# A nanobody against Turicibacter ferredoxin

A glutamate sits on a helical face of Turicibacter ferredoxin, between a methionine and an isoleucine, offering its carboxylate to hydrogen-bond donors. This face is the target of a 119-residue nanobody. Every structure and outcome here is computed, and none rests on a binding measurement.

Target sequence: MSTRYQECVDECLACMKACNFCFNACLIDDHMEPFAHCIHLTKDCADICSFVAKALSSQTNFKNQLCQVCAEICRVCSVECMKHAHTYQHCLRCAQACESCAIACDKVLEVY

Starting nanobody: QVQLVESGGGLVQAGGSLRLSCAASGITSSISYMGWYRQAPGKERELVAGILGRGTTIYYADSVKGRFTISRDNAKNTVYLQMNSLKPEDTAVYYCAAVAYDDPSNTYWGQGTQVTVSS

Numbering runs sequentially along each chain, with no antibody scheme. In the starting model, the binder's CDR2 loop surrounds that glutamate, the target's E99, while CDR1, CDR3 and part of the framework reach the target's H86 and L92. All mutations are in the binder. Each variant is built on, and compared with, the best design so far, called the reference.

## The CDR3 and CDR2 loops

Binder S105 only grazes the target's Q89. Would you expect S105P to help this binder engage the target?

Prediction: Yes, it should help, and the variant becomes the reference. P105 rests against target Q89 and L92. Its ring probably adds nonpolar contact and may stiffen CDR3.

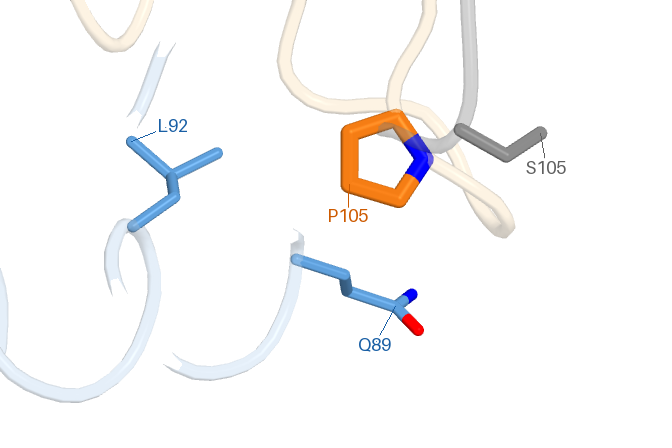
S105P beside target Q89 and L92, with the old side chain gray, the new one orange and target residues blue. Throughout, dashed lines are the polar contacts of just the one model drawn; the text follows the consensus of the predictions, so the two can differ.

Binder R54 contacts target E99 and I103 and hydrogen-bonds to S100. Binder T57 hydrogen-bonds to target S78 and E99 and leans on V79 and M82. Should R54K with T57S be considered a gain-of-binding variant?

Prediction: Yes, it gains binding, and both mutations carry forward. K54 trades the S100 hydrogen bond for packing. S57 keeps the S78 bond and a backbone bond to E99 but leaves V79 and M82. Smaller side chains may fit more easily, though this pair alone cannot show which matters.

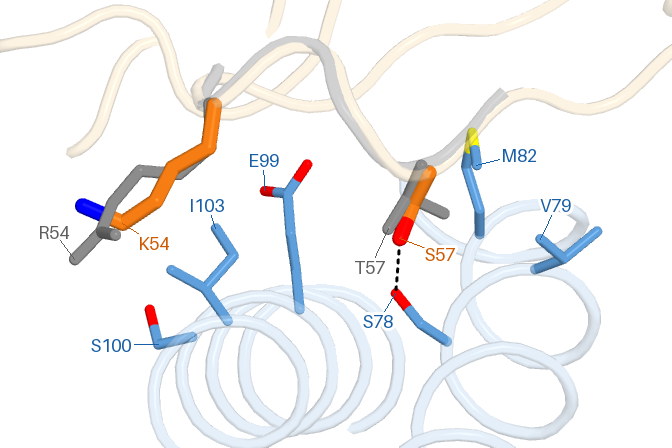
R54K and T57S among target S78, V79, M82, E99, S100 and I103.

## The CDR1 serines

Binder S30 has no lasting contact with the target. Can S30D be regarded as beneficial for engagement?

Prediction: No, it is inconsequential, and the reference stands. The aspartate finds no partner either, so its charge presumably faces solvent.

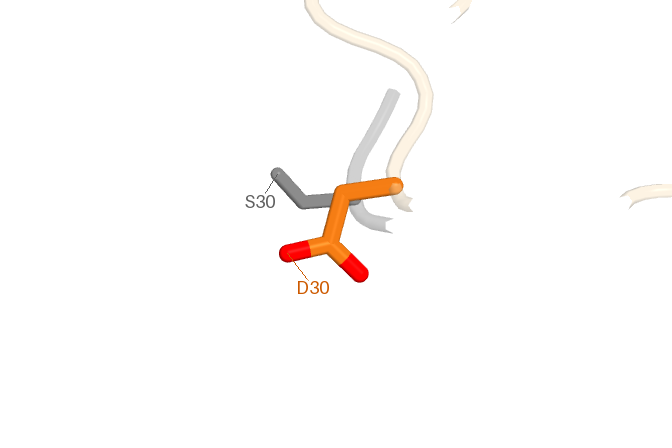
S30D, with no target residue close enough to draw.

Binder S32 touches target L92 and hydrogen-bonds to Q96. Would you expect S32A to help?

Prediction: No, engagement seems unaffected, so serine stays. Alanine keeps the L92 contact without the hydrogen bond, suggesting that this bond contributes little.

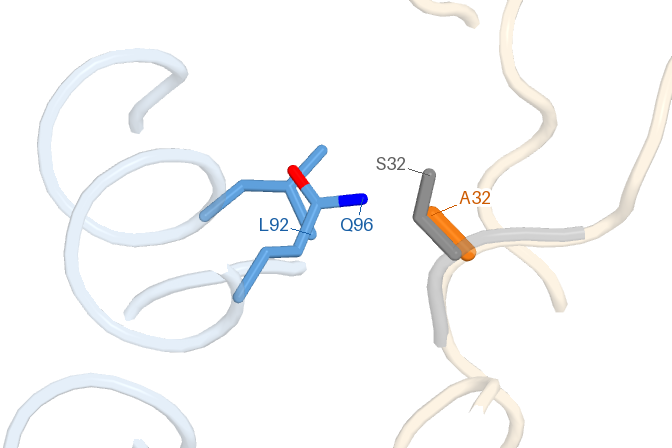
S32A beside target L92 and Q96.

## CDR2 at the target's E99

Binder K54 lies against target E99, S100 and I103, with a backbone hydrogen bond to E99. Should the reversion K54R be considered a gain-of-binding variant?

Prediction: No, binding is neutral, and lysine stays. Arginine restores the S100 hydrogen bond to no evident benefit. Either long, basic side chain seems to serve, which points to T57S as the source of the earlier gain.

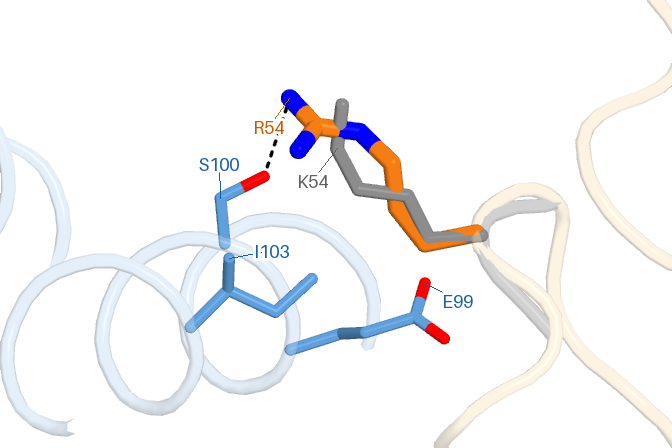
K54R beside target E99, S100 and I103.

Binder S57 hydrogen-bonds to target S78 and, through the backbone, to E99. Can S57F be regarded as beneficial for engagement?

Prediction: No, it is strongly detrimental and is discarded. The ring meets target R75, S78, E99 and A102, but the S78 hydrogen bond is gone. Elsewhere, binder Y33 reaches target A85 while binder P105 slips off L92. The ring is probably too bulky for this spot.

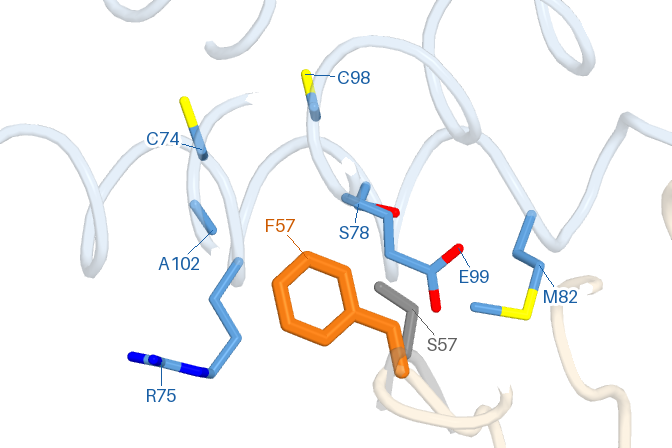
S57F among target residues including R75, S78, E99 and A102.

## Around the target's M82

Binder Y33 rests on the target's M82. Would you expect Y33D to help the binder engage?

Prediction: No, it should hinder engagement severely, so tyrosine stays. The binder adopts a different pose, where D33 forms a salt bridge with target R75 but sits near the like-charged E99. A short carboxylate is presumably a poor replacement for a ring against methionine.

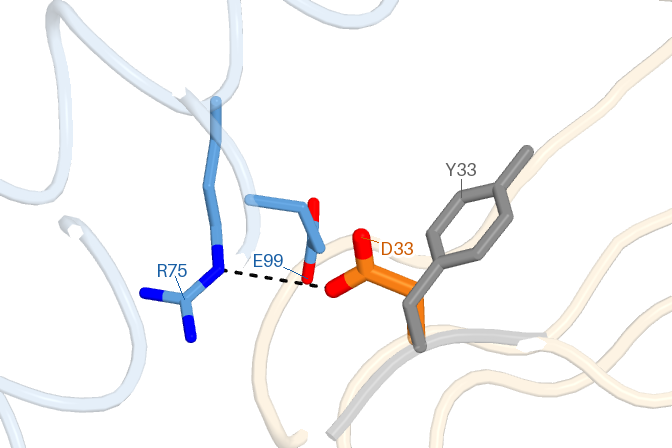
Y33D near target R75 and E99, with the old binder laid onto the new pose.

Binder I51 just brushes target M82, while binder L52 nestles against M82, A95 and E99. Should I51V with L52I be considered a gain-of-binding variant?

Prediction: No, it loses a great deal of binding and is dropped. The model finds no reliable placement, so there are no new contacts to read. Isoleucine branches nearer the backbone than leucine and may fit badly, but either mutation could be responsible.

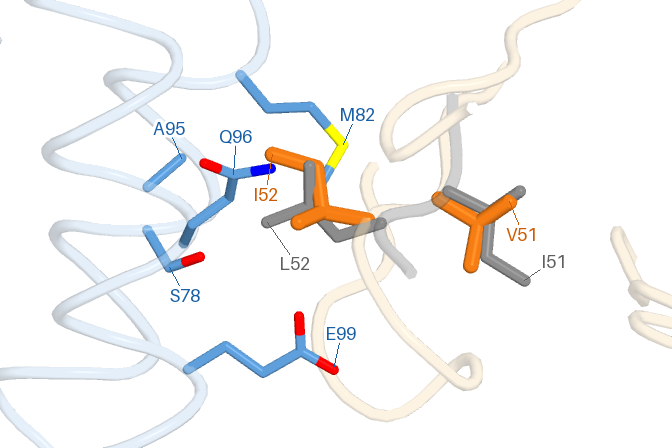
I51V and L52I near target S78, M82, A95, Q96 and E99.

Binder G55 makes a backbone hydrogen bond to target E99, and binder I58 skims V79 and M82. Can G55K with I58W be regarded as beneficial?

Prediction: No, the pair is highly detrimental, and the reference is kept. Again no trustworthy pose emerges. Losing glycine may strain the turn, or tryptophan may crowd the loop; this variant cannot distinguish the two.

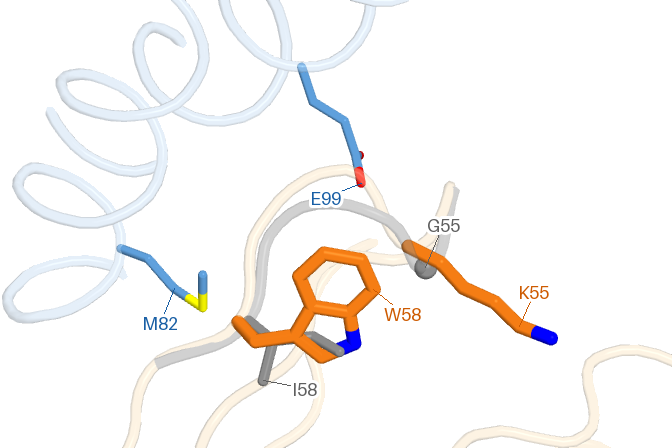
G55K and I58W near target M82 and E99, with the variant laid onto the earlier design's pose.

Binder S32 meets target L92 and Q96, and binder Y59 covers V79, M82 and K83. Would you expect S32R with Y59F to help?

Prediction: No, it should hinder engagement, and neither is kept. F59 retains the tyrosine's contacts. R32 lies on L92 and Q96, without the hydrogen bond and close to the target's positive R93, and binder P105 loses L92. Charge repulsion is plausible, although neither mutation is tested alone.

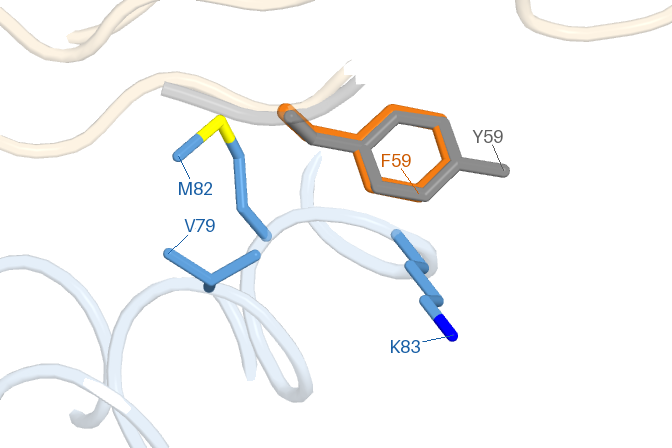
Y59F against target V79, M82 and K83.

## Near the target's H86

Binder S29 makes no steady contact, while binder V99 touches target H86 and L92. Should S29V with V99T be considered a gain-of-binding variant?

Prediction: Yes, it gains binding and becomes the reference. V29 stays out of contact, whereas T99 hydrogen-bonds to H86 and keeps L92. Binder Y33 gains target A85, H86 and a hydrogen bond to the M82 backbone, while binder S32 releases L92 and Q96. Threonine offers valine's shape plus a hydroxyl for the histidine, a likely explanation, though S29V may contribute.

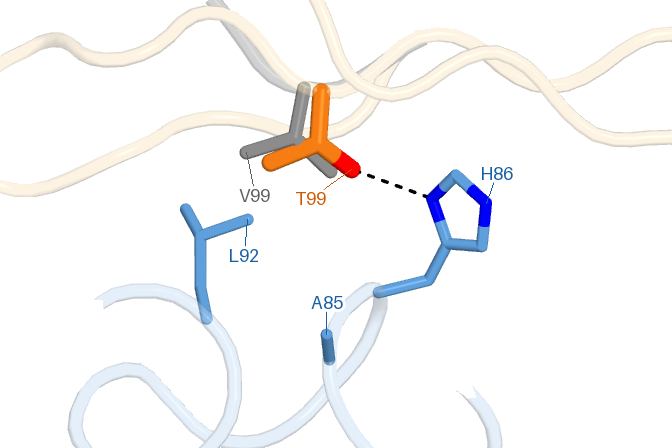
V99T beside target A85, H86 and L92.

Binder M34 scarcely reaches target H86, and binder D102 has no stable contact. Can M34L with D102Y be regarded as beneficial?

Prediction: No, it is detrimental and is set aside. Neither new residue holds the target, although binder S32 regains L92 and Q96 and binder Y101 hydrogen-bonds to target R93. These contacts do not explain the loss.

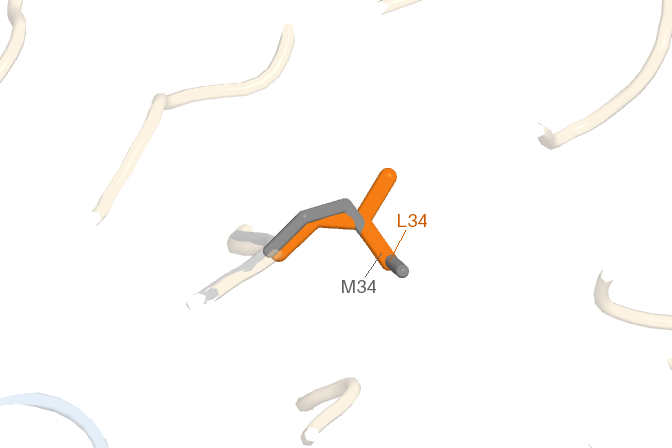
M34L, with no target residue close enough to draw.

## Across the three loops

Binder I58 lies at the fringe of target V79 and M82. Would you expect I58W on its own to help?

Prediction: No, it should hinder engagement greatly, so isoleucine stays. Tryptophan makes equally faint contact, leaving the drop unexplained; its bulk may disturb CDR2 itself. It could account for the earlier loss alongside G55K, whose own effect remains unknown.

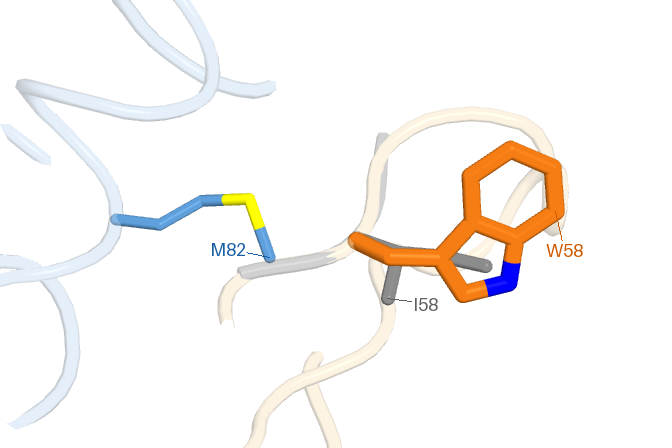
I58W near target M82.

Binder S30 and D102 both lack steady target contacts. Should S30D with D102Y be considered a gain-of-binding variant?

Prediction: No, binding is neutral, and the reference is unchanged. Both positions remain free of the target. Since Y102 is tolerated here, M34L is the likelier cause of the earlier loss, perhaps through packing inside the nanobody.

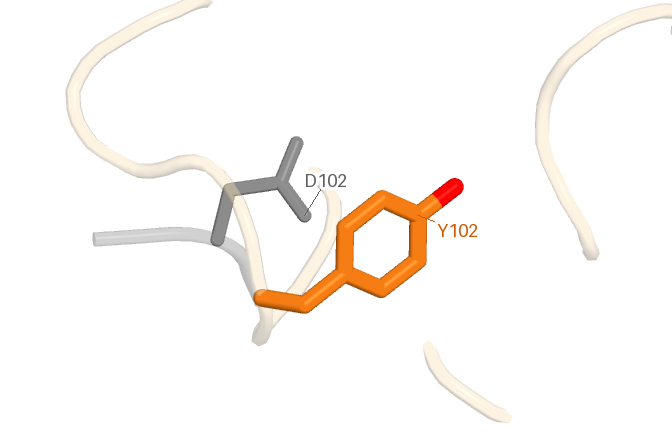
D102Y, with no target residue close enough to draw.

In this reference, neither binder S32 nor D102 keeps hold of the target. Can S32A with D102Y be regarded as beneficial?

Prediction: No, it is inconsequential and is not adopted. A32 stays clear, and Y102 makes a backbone hydrogen bond to target R93 that apparently adds little.

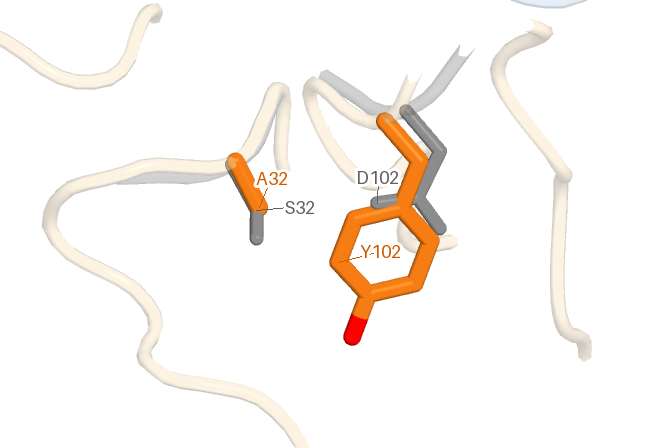
S32A and D102Y, with no target residue close enough to draw.

Binder S57 still hydrogen-bonds to target S78 and lies against E99. Would you expect S57L to help?

Prediction: No, it should hinder engagement, so serine stays. Leucine touches target R75 and keeps the backbone bond to E99 but, like phenylalanine, forfeits the S78 bond. The position seems to favor a hydroxyl with minimal bulk.

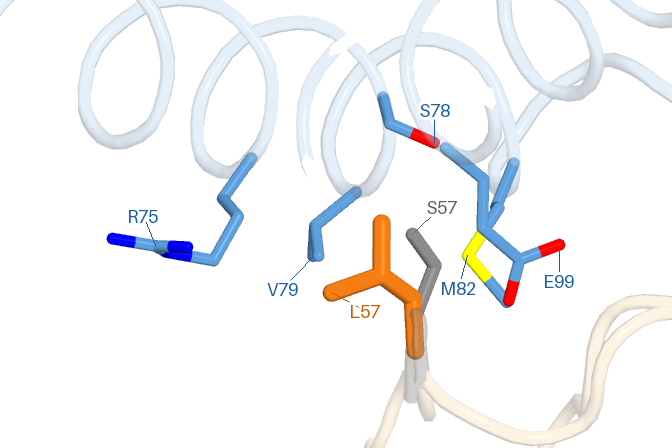
S57L among target R75, S78, V79, M82 and E99.

Binder N106 has no persistent target contact. Should N106D be considered a gain-of-binding variant?

Prediction: No, binding is neutral, and asparagine stays. The aspartate is also out of contact, so its charge probably goes unfelt.

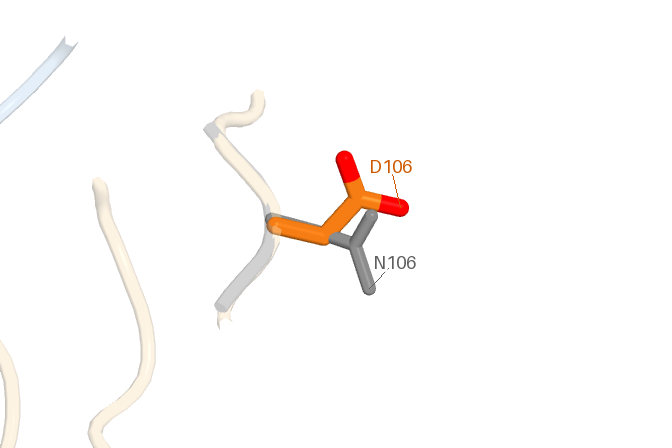
N106D, with no target residue close enough to draw.

## What this target wants from a binder

The best design carries S29V, R54K, T57S, V99T and S105P. It is predicted to bind far better than the starting nanobody, with a confidently modelled interface.

Final nanobody: QVQLVESGGGLVQAGGSLRLSCAASGITVSISYMGWYRQAPGKERELVAGILGKGTSIYYADSVKGRFTISRDNAKNTVYLQMNSLKPEDTAVYYCAATAYDDPPNTYWGQGTQVTVSS

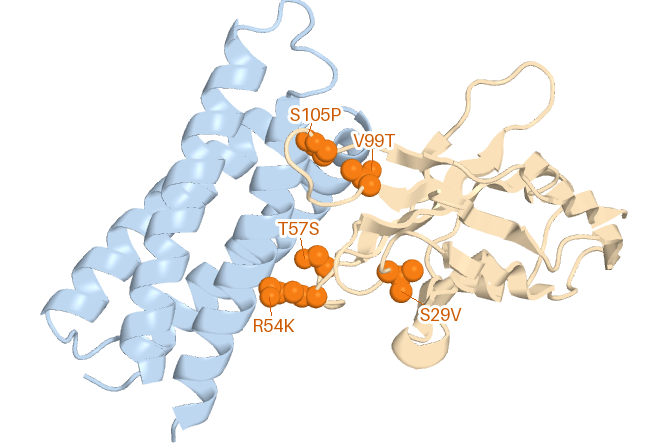
The final complex, with the target pale blue, the binder pale orange and side chains that differ from the start as orange spheres.

The predictions favor a CDR2 that cradles the target's E99 with backbone hydrogen bonds from binder positions 54 to 57, joined by the T56 hydroxyl. Position 54 accepts lysine or arginine against target I103, and position 57 does best with a small serine bonded to target S78.

Around the target's M82, the favored design keeps hydrophobic and aromatic side chains at binder L52, Y33 and Y59. Target H86 is met by hydroxyls from binder T99 and T107 and by the ring of binder Y37, while a proline at binder 105 rests on target Q89.

The predictions argue against bulk at binder 57, tryptophan at 58 and aspartate at 33. More tentatively, because they come only in pairs, they discourage I51V with L52I, S32R with Y59F, and M34L. The substitutions tried at binder 30, 102 and 106 appear to offer little.